Researcher: The target is a hemerythrin family protein from Sporomusaceae: MALQGWESRFALNVPAMDADHQKLVSMISSLYDSMKKGESKQVVSQLVTELNSYASTHFENEEKMLAMNNHPEISLQKEQHIQFLNKIGEFKASVDVGKLNTSVEMLTYLNNWFLNHIMKIDIKYKK

The starting nanobody, numbered sequentially along its chain, is: QVQLVESGGGLVQPGRSLRLSCAASGYTFSRYDLAWYRQAPGKQRELVASIFISGKTIYADSVKGRFTISRDNGKNTVYLQMNSLKPEDTAVYYCNVAVTEYWGQGTQVTVSS

Predicted complex (target, then binder):
Amino acid sequence: MALQGWESRFALNVPAMDADHQKLVSMISSLYDSMKKGESKQVVSQLVTELNSYASTHFENEEKMLAMNNHPEISLQKEQHIQFLNKIGEFKASVDVGKLNTSVEMLTYLNNWFLNHIMKIDIKYKK
Amino acid sequence: QVQLVESGGGLVQPGRSLRLSCAASGYTFSRYDLAWYRQAPGKQRELVASIFISGKTIYADSVKGRFTISRDNGKNTVYLQMNSLKPEDTAVYYCNVAVTEYWGQGTQVTVSS
Repeated sequence: MALQGWESRFALNVPAMDADHQKLVSMISSLYDSMKKGESKQVVSQLVTELNSYASTHFENEEKMLAMNNHPEISLQKEQHIQFLNKIGEFKASVDVGKLNTSVEMLTYLNNWFLNHIMKIDIKYKK
Repeated sequence: QVQLVESGGGLVQPGRSLRLSCAASGYTFSRYDLAWYRQAPGKQRELVASIFISGKTIYADSVKGRFTISRDNGKNTVYLQMNSLKPEDTAVYYCNVAVTEYWGQGTQVTVSS
């Protein structure tokens, strides 16, 4: 079964953010595919490290943009970003200890959580 | 800026115990999953234990049953209780807030006779 992928309805018309969001969805899909193909936990763990780094950088940039624009809900955004990064960390810990079946379910949850975050939280800065 | 300060390391004999502590400034630990990692000379940094905001814990197989991770949100501190220490536990130990790229200096644990 495939993860929910990127769709145009997720676009916020902020090009830098839309590009980052598309890349994040793509990285999660690539992780899913790697796990389904039976890649080693070392390979999967490295891909999660890359996802974490990209997500952290994206959130820093997004938060700077929201601060510059005096976005009224920047505190909620920051809290949501912490939750997302915590979930990446939980996924990585599961992979690192060899719980790969549980890891597929966690990755599906992470993907759905991220898309829902775009549609319910990020949508408020849509242009 | 975030500062993470690990402490409690030292030189101990096999079979003995140590308790590591990590305090942070710039974070409210109760909002984050927390972890201990270790790095032995010439090896990659590896996860030792993690404690989630739910309270759930995960341990590397090599330490399961011997090490216990815990947190005190009131003191903004994470702990690693290390019992039945072995020479292969020799490493620099780092705490990590699960979502940050920042690593402190770590605390050295050396287990030898």

Modeller: Every structure and binding outcome here is a computed prediction, not a measurement.

Researcher: The first mutation is Tyr32Gly, in the binder's CDR1, where the tyrosine rests against target Ile82. What happens?

Modeller: The variant ranks about level with the starting design, which remains the reference. Gly32 has no steady contact, and binder Arg31 loses its salt bridge to target Glu79 and backbone hydrogen bond to Asn86. New contacts elsewhere may compensate, including a hydrogen bond from binder Tyr37 to target Lys92.

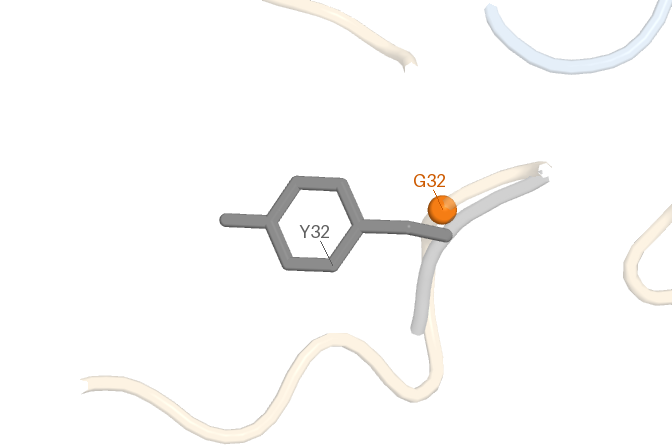
Tyr32Gly, with the old binder laid onto the new pose, the old side chain gray and the new residue orange; target residues, blue in close-ups, are too distant to appear here. Dashes in these pictures mark polar contacts in a single prediction; the discussion ignores those that don't recur across predictions.

Researcher: What about Glu101His in CDR3, where the glutamate only grazes target Ser56?

Modeller: It is predicted to improve binding and becomes the reference. His101 packs against Ser56, although binder Val99 loses contact with target Asn86. The ring may fit this patch of helix more closely in the current design.

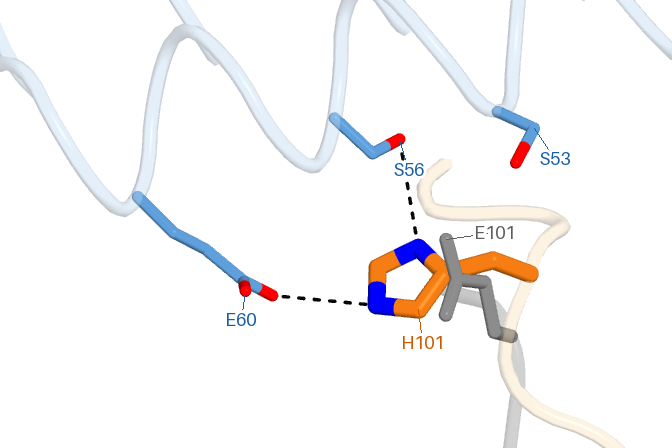
Glu101His with target Ser53, Ser56 and Glu60.

Researcher: In CDR2, Phe52 lies against target Glu90. How does Phe52Asp fare?

Modeller: It ranks worse than the reference, and the binder cannot be placed with confidence. Aspartate removes a broad packing surface and would put a negative charge near Glu90, and either could contribute.

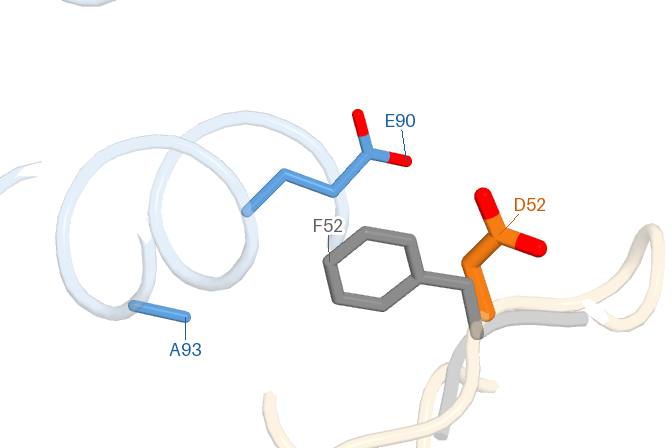
Phe52Asp with target Glu90 and Ala93.

Researcher: Back at binder Tyr32, which leans on target Ile82, what does Tyr32Leu do?

Modeller: It is predicted to destabilize the complex greatly, and no reliable pose emerges. Hydrophobicity alone apparently cannot replace the tyrosine. Since glycine is tolerated in the starting design, the trouble may be leucine's branched shape more than the missing ring.

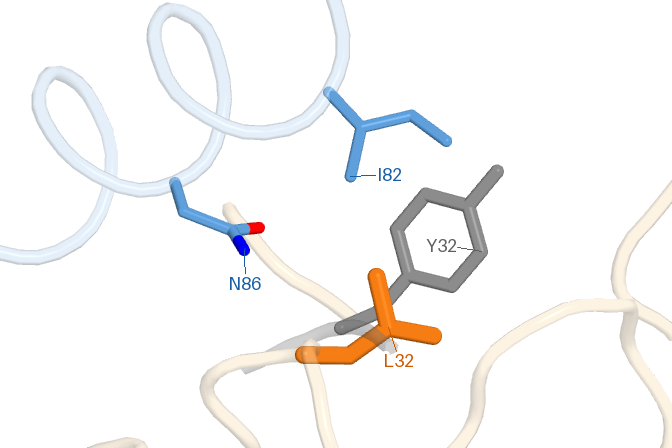
Tyr32Leu with target Ile82 and Asn86.

Researcher: Next come Arg31Gln in CDR1 and Ile53Phe in CDR2. In the reference, Arg31 has a backbone hydrogen bond with target Asn86, which Ile53 just brushes.

Modeller: The pair underperforms in silico, leaving the binding geometry uncertain. Glutamine gives up a positive charge near an acidic part of the target, and phenylalanine adds bulk near Asn86, but their effects cannot be separated.

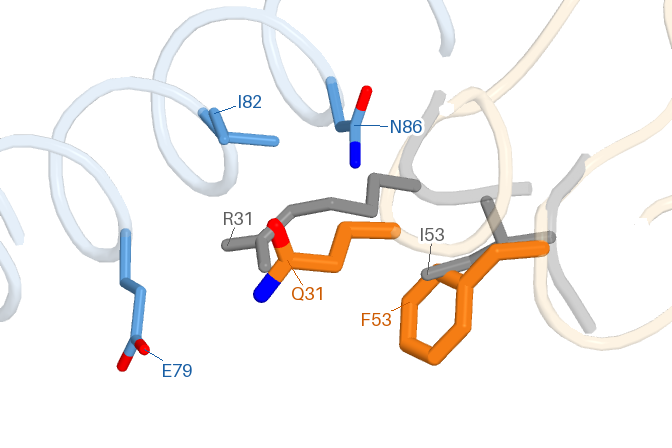
Arg31Gln and Ile53Phe with target Glu79, Ile82 and Asn86.

Researcher: And Ile53Leu with Ile58Thr, both in CDR2? Ile53 has that light contact with target Asn86, while Ile58 sits against target Ala93 and Val97.

Modeller: Together they are expected to hurt badly. There is no trustworthy pose to inspect. Alanine and valine offer a nonpolar surface that the smaller, polar threonine would probably cover poorly, though the leucine may share the blame.

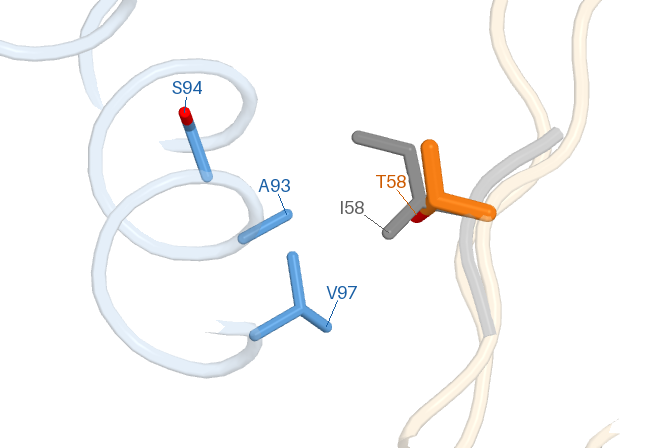
Ile58Thr, with the variant laid onto the earlier design's pose, beside target Ala93, Ser94 and Val97.

Researcher: Another variant combines Tyr32His and Ile53Thr, changing the binder's contact with target Ile82 and its marginal one with Asn86. What is the prediction?

Modeller: Binding is predicted to be impaired, so the reference still carries only Glu101His. The variant's placement is unresolved. Both mutations reduce nonpolar surface, which might weaken packing along this helix.

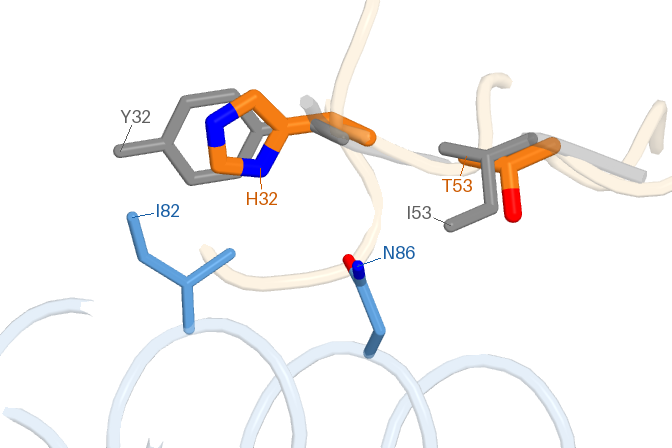
Tyr32His and Ile53Thr with target Ile82 and Asn86.

Researcher: Asp33 in CDR1 has a backbone hydrogen bond with target Asn86 and packs against Asn86 and Glu90, close to the latter's negative charge. What about Asp33Leu?

Modeller: This one is predicted to stabilize the complex and is carried forward. Leu33 keeps the backbone bond and packs against target Gly89 and Glu90. The likely benefit is relief of charge repulsion, along with a nonpolar side chain covering the helix surface that glycine leaves exposed.

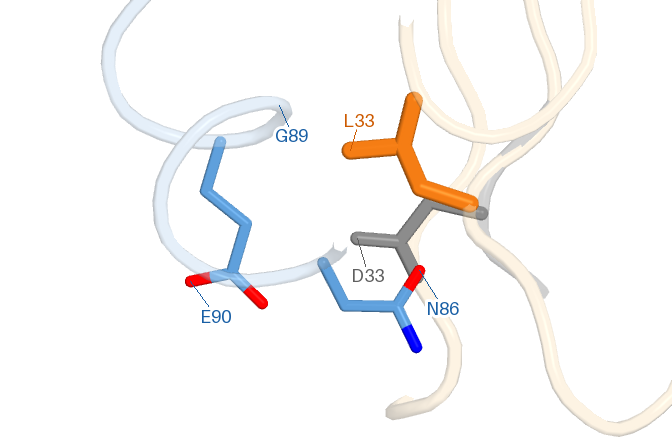
Asp33Leu with target Asn86, Gly89 and Glu90.

Researcher: Now Tyr32Lys with Thr100Leu. Binder Tyr32 still meets target Ile82, and Thr100 in CDR3 only skims target Asn52.

Modeller: That variant ranks far below the reference and has no dependable pose. A flexible, charged lysine seems a poor partner for isoleucine, although this pair does not isolate either mutation.

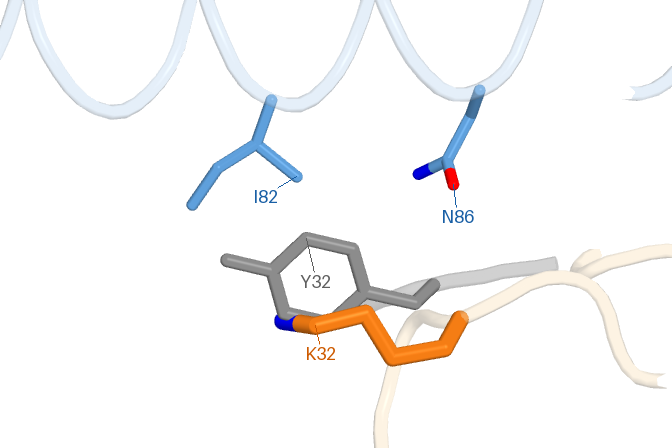
Tyr32Lys with target Ile82 and Asn86.

Researcher: What of Ile53Val plus Ala98Pro? Binder Ile53 now packs against target Asn86, and Ala98 in CDR3 lightly touches target Asn52, Leu85 and Asn86.

Modeller: The pair outperforms the reference in silico, and both mutations are kept. Val53 only grazes Asn86, as Pro98 does Asn52. Other binder residues shift: Leu33 gains packing against Asn86, and Val99 moves from target Gly89 and Lys92 to Leu85 and Asn86. Proline may restrain the loop, or the smaller valine may make room, but neither can be credited alone.

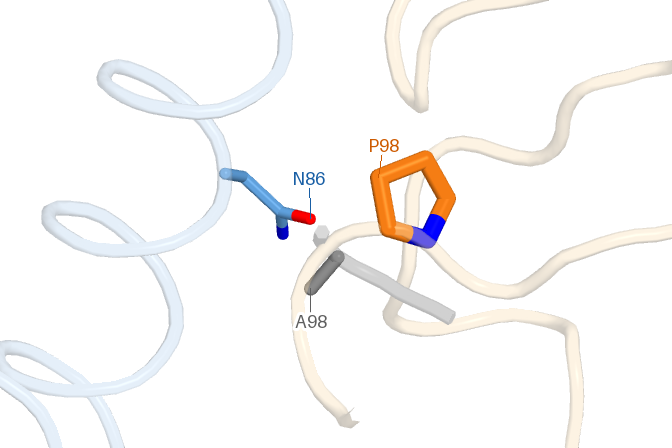
Ala98Pro with target Asn86.

Researcher: Binder Arg31 now forms a salt bridge with target Glu79, rests on Ile82 and has its backbone bond with Asn86. How does Arg31Lys compare?

Modeller: Predicted binding is essentially unchanged, and the reference keeps arginine. Lys31 retains the packing and backbone bond without the salt bridge, suggesting that this bridge contributes little.

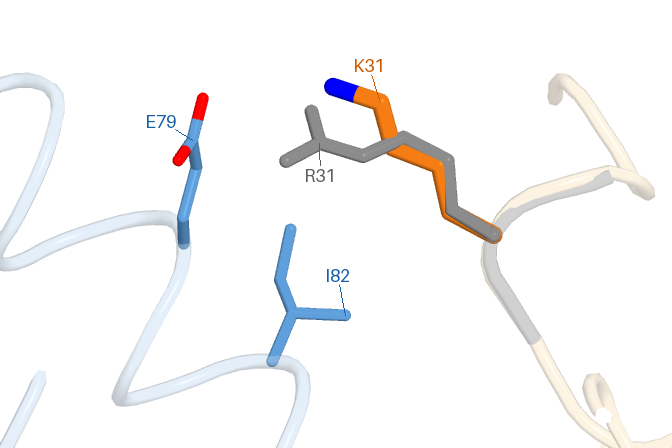
Arg31Lys with target Glu79 and Ile82.

Researcher: Binder His101 has no steady target contact in this reference. What does the reversal His101Glu do?

Modeller: It is expected neither to help nor to hurt, so the reference stands. Glu101 makes only glancing contact with target Thr49 and Asn52. Histidine's earlier advantage may have depended on packing against target Ser56, which the reference no longer has.

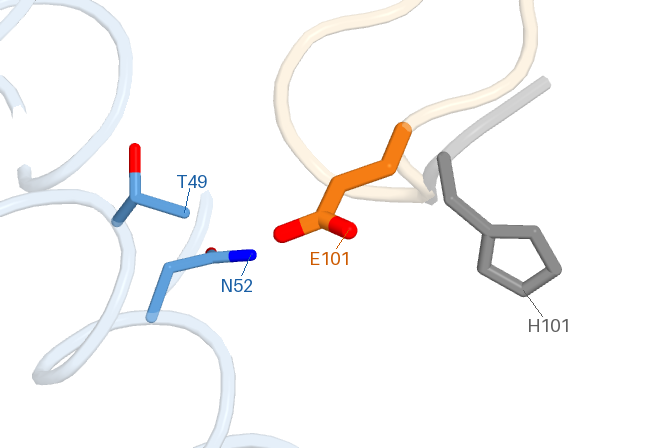
His101Glu with target Thr49 and Asn52.

Researcher: Consider Leu33Thr with Tyr59Trp. Besides its backbone bond, binder Leu33 covers target Asn86, Gly89 and Glu90, while Tyr59 in CDR2 just reaches target Val97.

Modeller: This combination ranks worse. Thr33 keeps the backbone bond and adds another hydrogen bond to Asn86, but loses leucine's packing. Trp59 merely brushes target Val97 and Lys99. Binder Pro98 gains contact with Gly89, while binder Arg31 loses its backbone bond to Asn86. The extra hydrogen bond may not repay those losses, though tryptophan could also contribute.

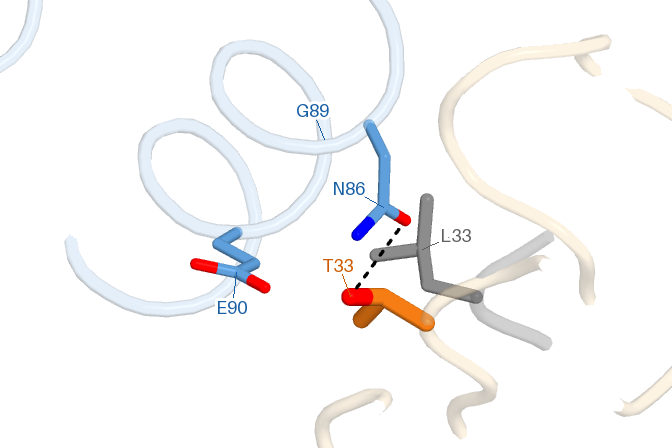
Leu33Thr with target Asn86, Gly89 and Glu90.

Researcher: What happens with Thr100Leu and His101Glu together? Neither of the old CDR3 residues holds a steady target contact.

Modeller: They are predicted to improve binding, and this variant becomes the reference. Glu101 now hydrogen bonds to target Asn52 and Ser53, whose amide and hydroxyl groups suit a carboxylate. Leu100 has no lasting contact. Because His101Glu alone is neutral, leucine appears to matter, perhaps by shaping the loop so that the glutamate can reach its partners.

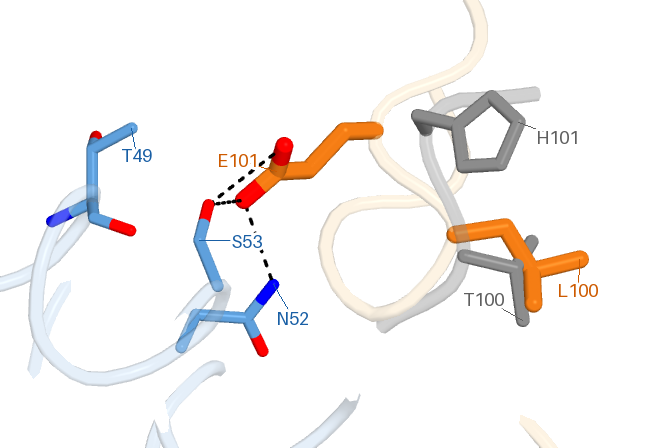
His101Glu and Thr100Leu with target Thr49, Asn52 and Ser53.

Researcher: Binder Phe52 now lies across target Glu90 and Ala93. What about Phe52His?

Modeller: It underperforms in silico by a wide margin. His52 scarcely reaches target Asn86 and Glu90. Binder Leu33 loses packing against Asn86, and binder Ile58 against target Ala93 and Ser94, although binder Pro98 gains a backbone hydrogen bond to target Asn52. The larger, nonpolar phenyl ring probably helps seat the surrounding residues too.

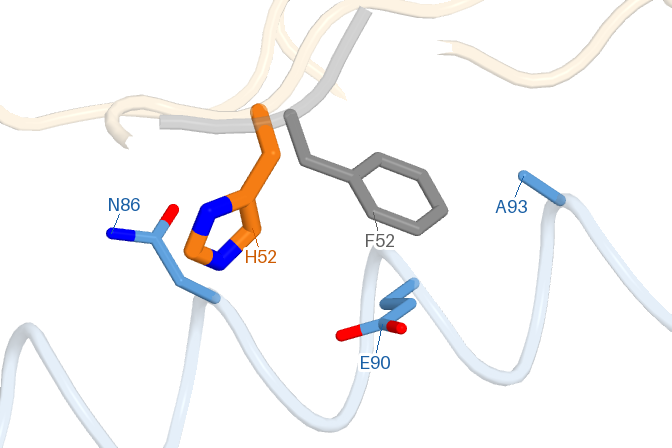
Phe52His with target Asn86, Glu90 and Ala93.

Researcher: And Leu33Tyr with Phe52Tyr? Binder Leu33 contacts target Asn86, Gly89 and Glu90, next to where Phe52 meets Glu90 and Ala93.

Modeller: The pair is predicted to destabilize the complex severely, and no convincing pose remains. Both mutations add bulk and a hydroxyl group, which this closely packed patch may not accommodate. Either could be responsible.

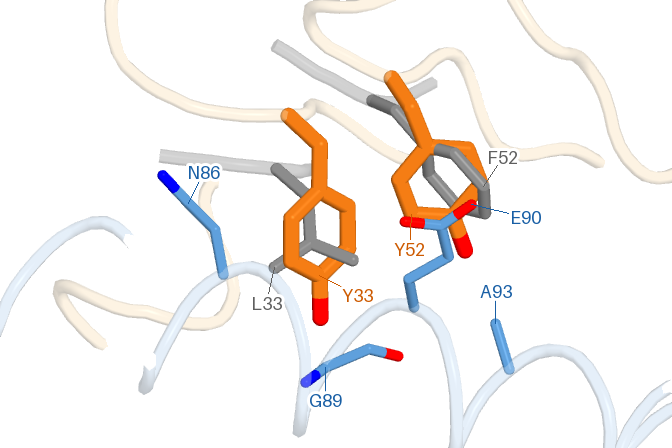
Leu33Tyr and Phe52Tyr with target Asn86, Gly89, Glu90 and Ala93.

Researcher: Which design is best overall?

Modeller: The one carrying Asp33Leu, Ile53Val, Ala98Pro and Thr100Leu, with position 101 back at its original glutamate. It ranks far better than the start, and its predicted interface is confident. Its sequence is: QVQLVESGGGLVQPGRSLRLSCAASGYTFSRYLLAWYRQAPGKQRELVASIFVSGKTIYADSVKGRFTISRDNGKNTVYLQMNSLKPEDTAVYYCNVPVLEYWGQGTQVTVSS

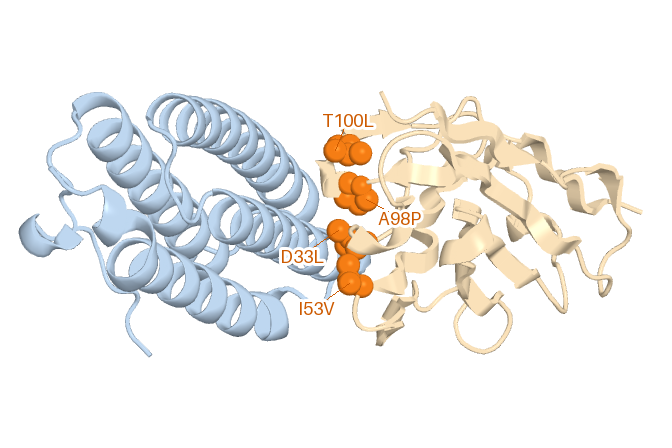
The whole final complex, with the target pale blue, the binder pale orange and side chains that differ from the start as orange spheres.

Researcher: So what does this target want from a binder?

Modeller: The predictions favor nonpolar packing along the target helix from Ile82 to Val97. On the binder, that means leucine at 33 over target Asn86, Gly89 and Glu90, phenylalanine at 52 over Glu90 and Ala93, and probably isoleucine at 58 over Ala93, Ser94 and Val97. Binder Val99 and framework Leu47 extend this surface, though no variant tests them.

Polar contacts complete the modelled interface. Binder positions 31 and 33 make backbone hydrogen bonds with target Asn86, and either arginine or lysine serves at 31. Framework Tyr37 hydrogen bonds to target Lys92 and Asp96, while binder Glu101 reaches target Asn52 and Ser53 when leucine occupies binder position 100. Binder Val53 and Pro98 are favored as a pair, despite little direct contact.

The predictions argue against acidic residues facing target Glu90, and against smaller, polar replacements for binder Phe52. Binder Tyr32 is best left alone, since no replacement comes out ahead. On the weaker evidence of paired mutations, they also disfavor threonine at binder position 33 or 58, and tyrosines at 33 and 52 together.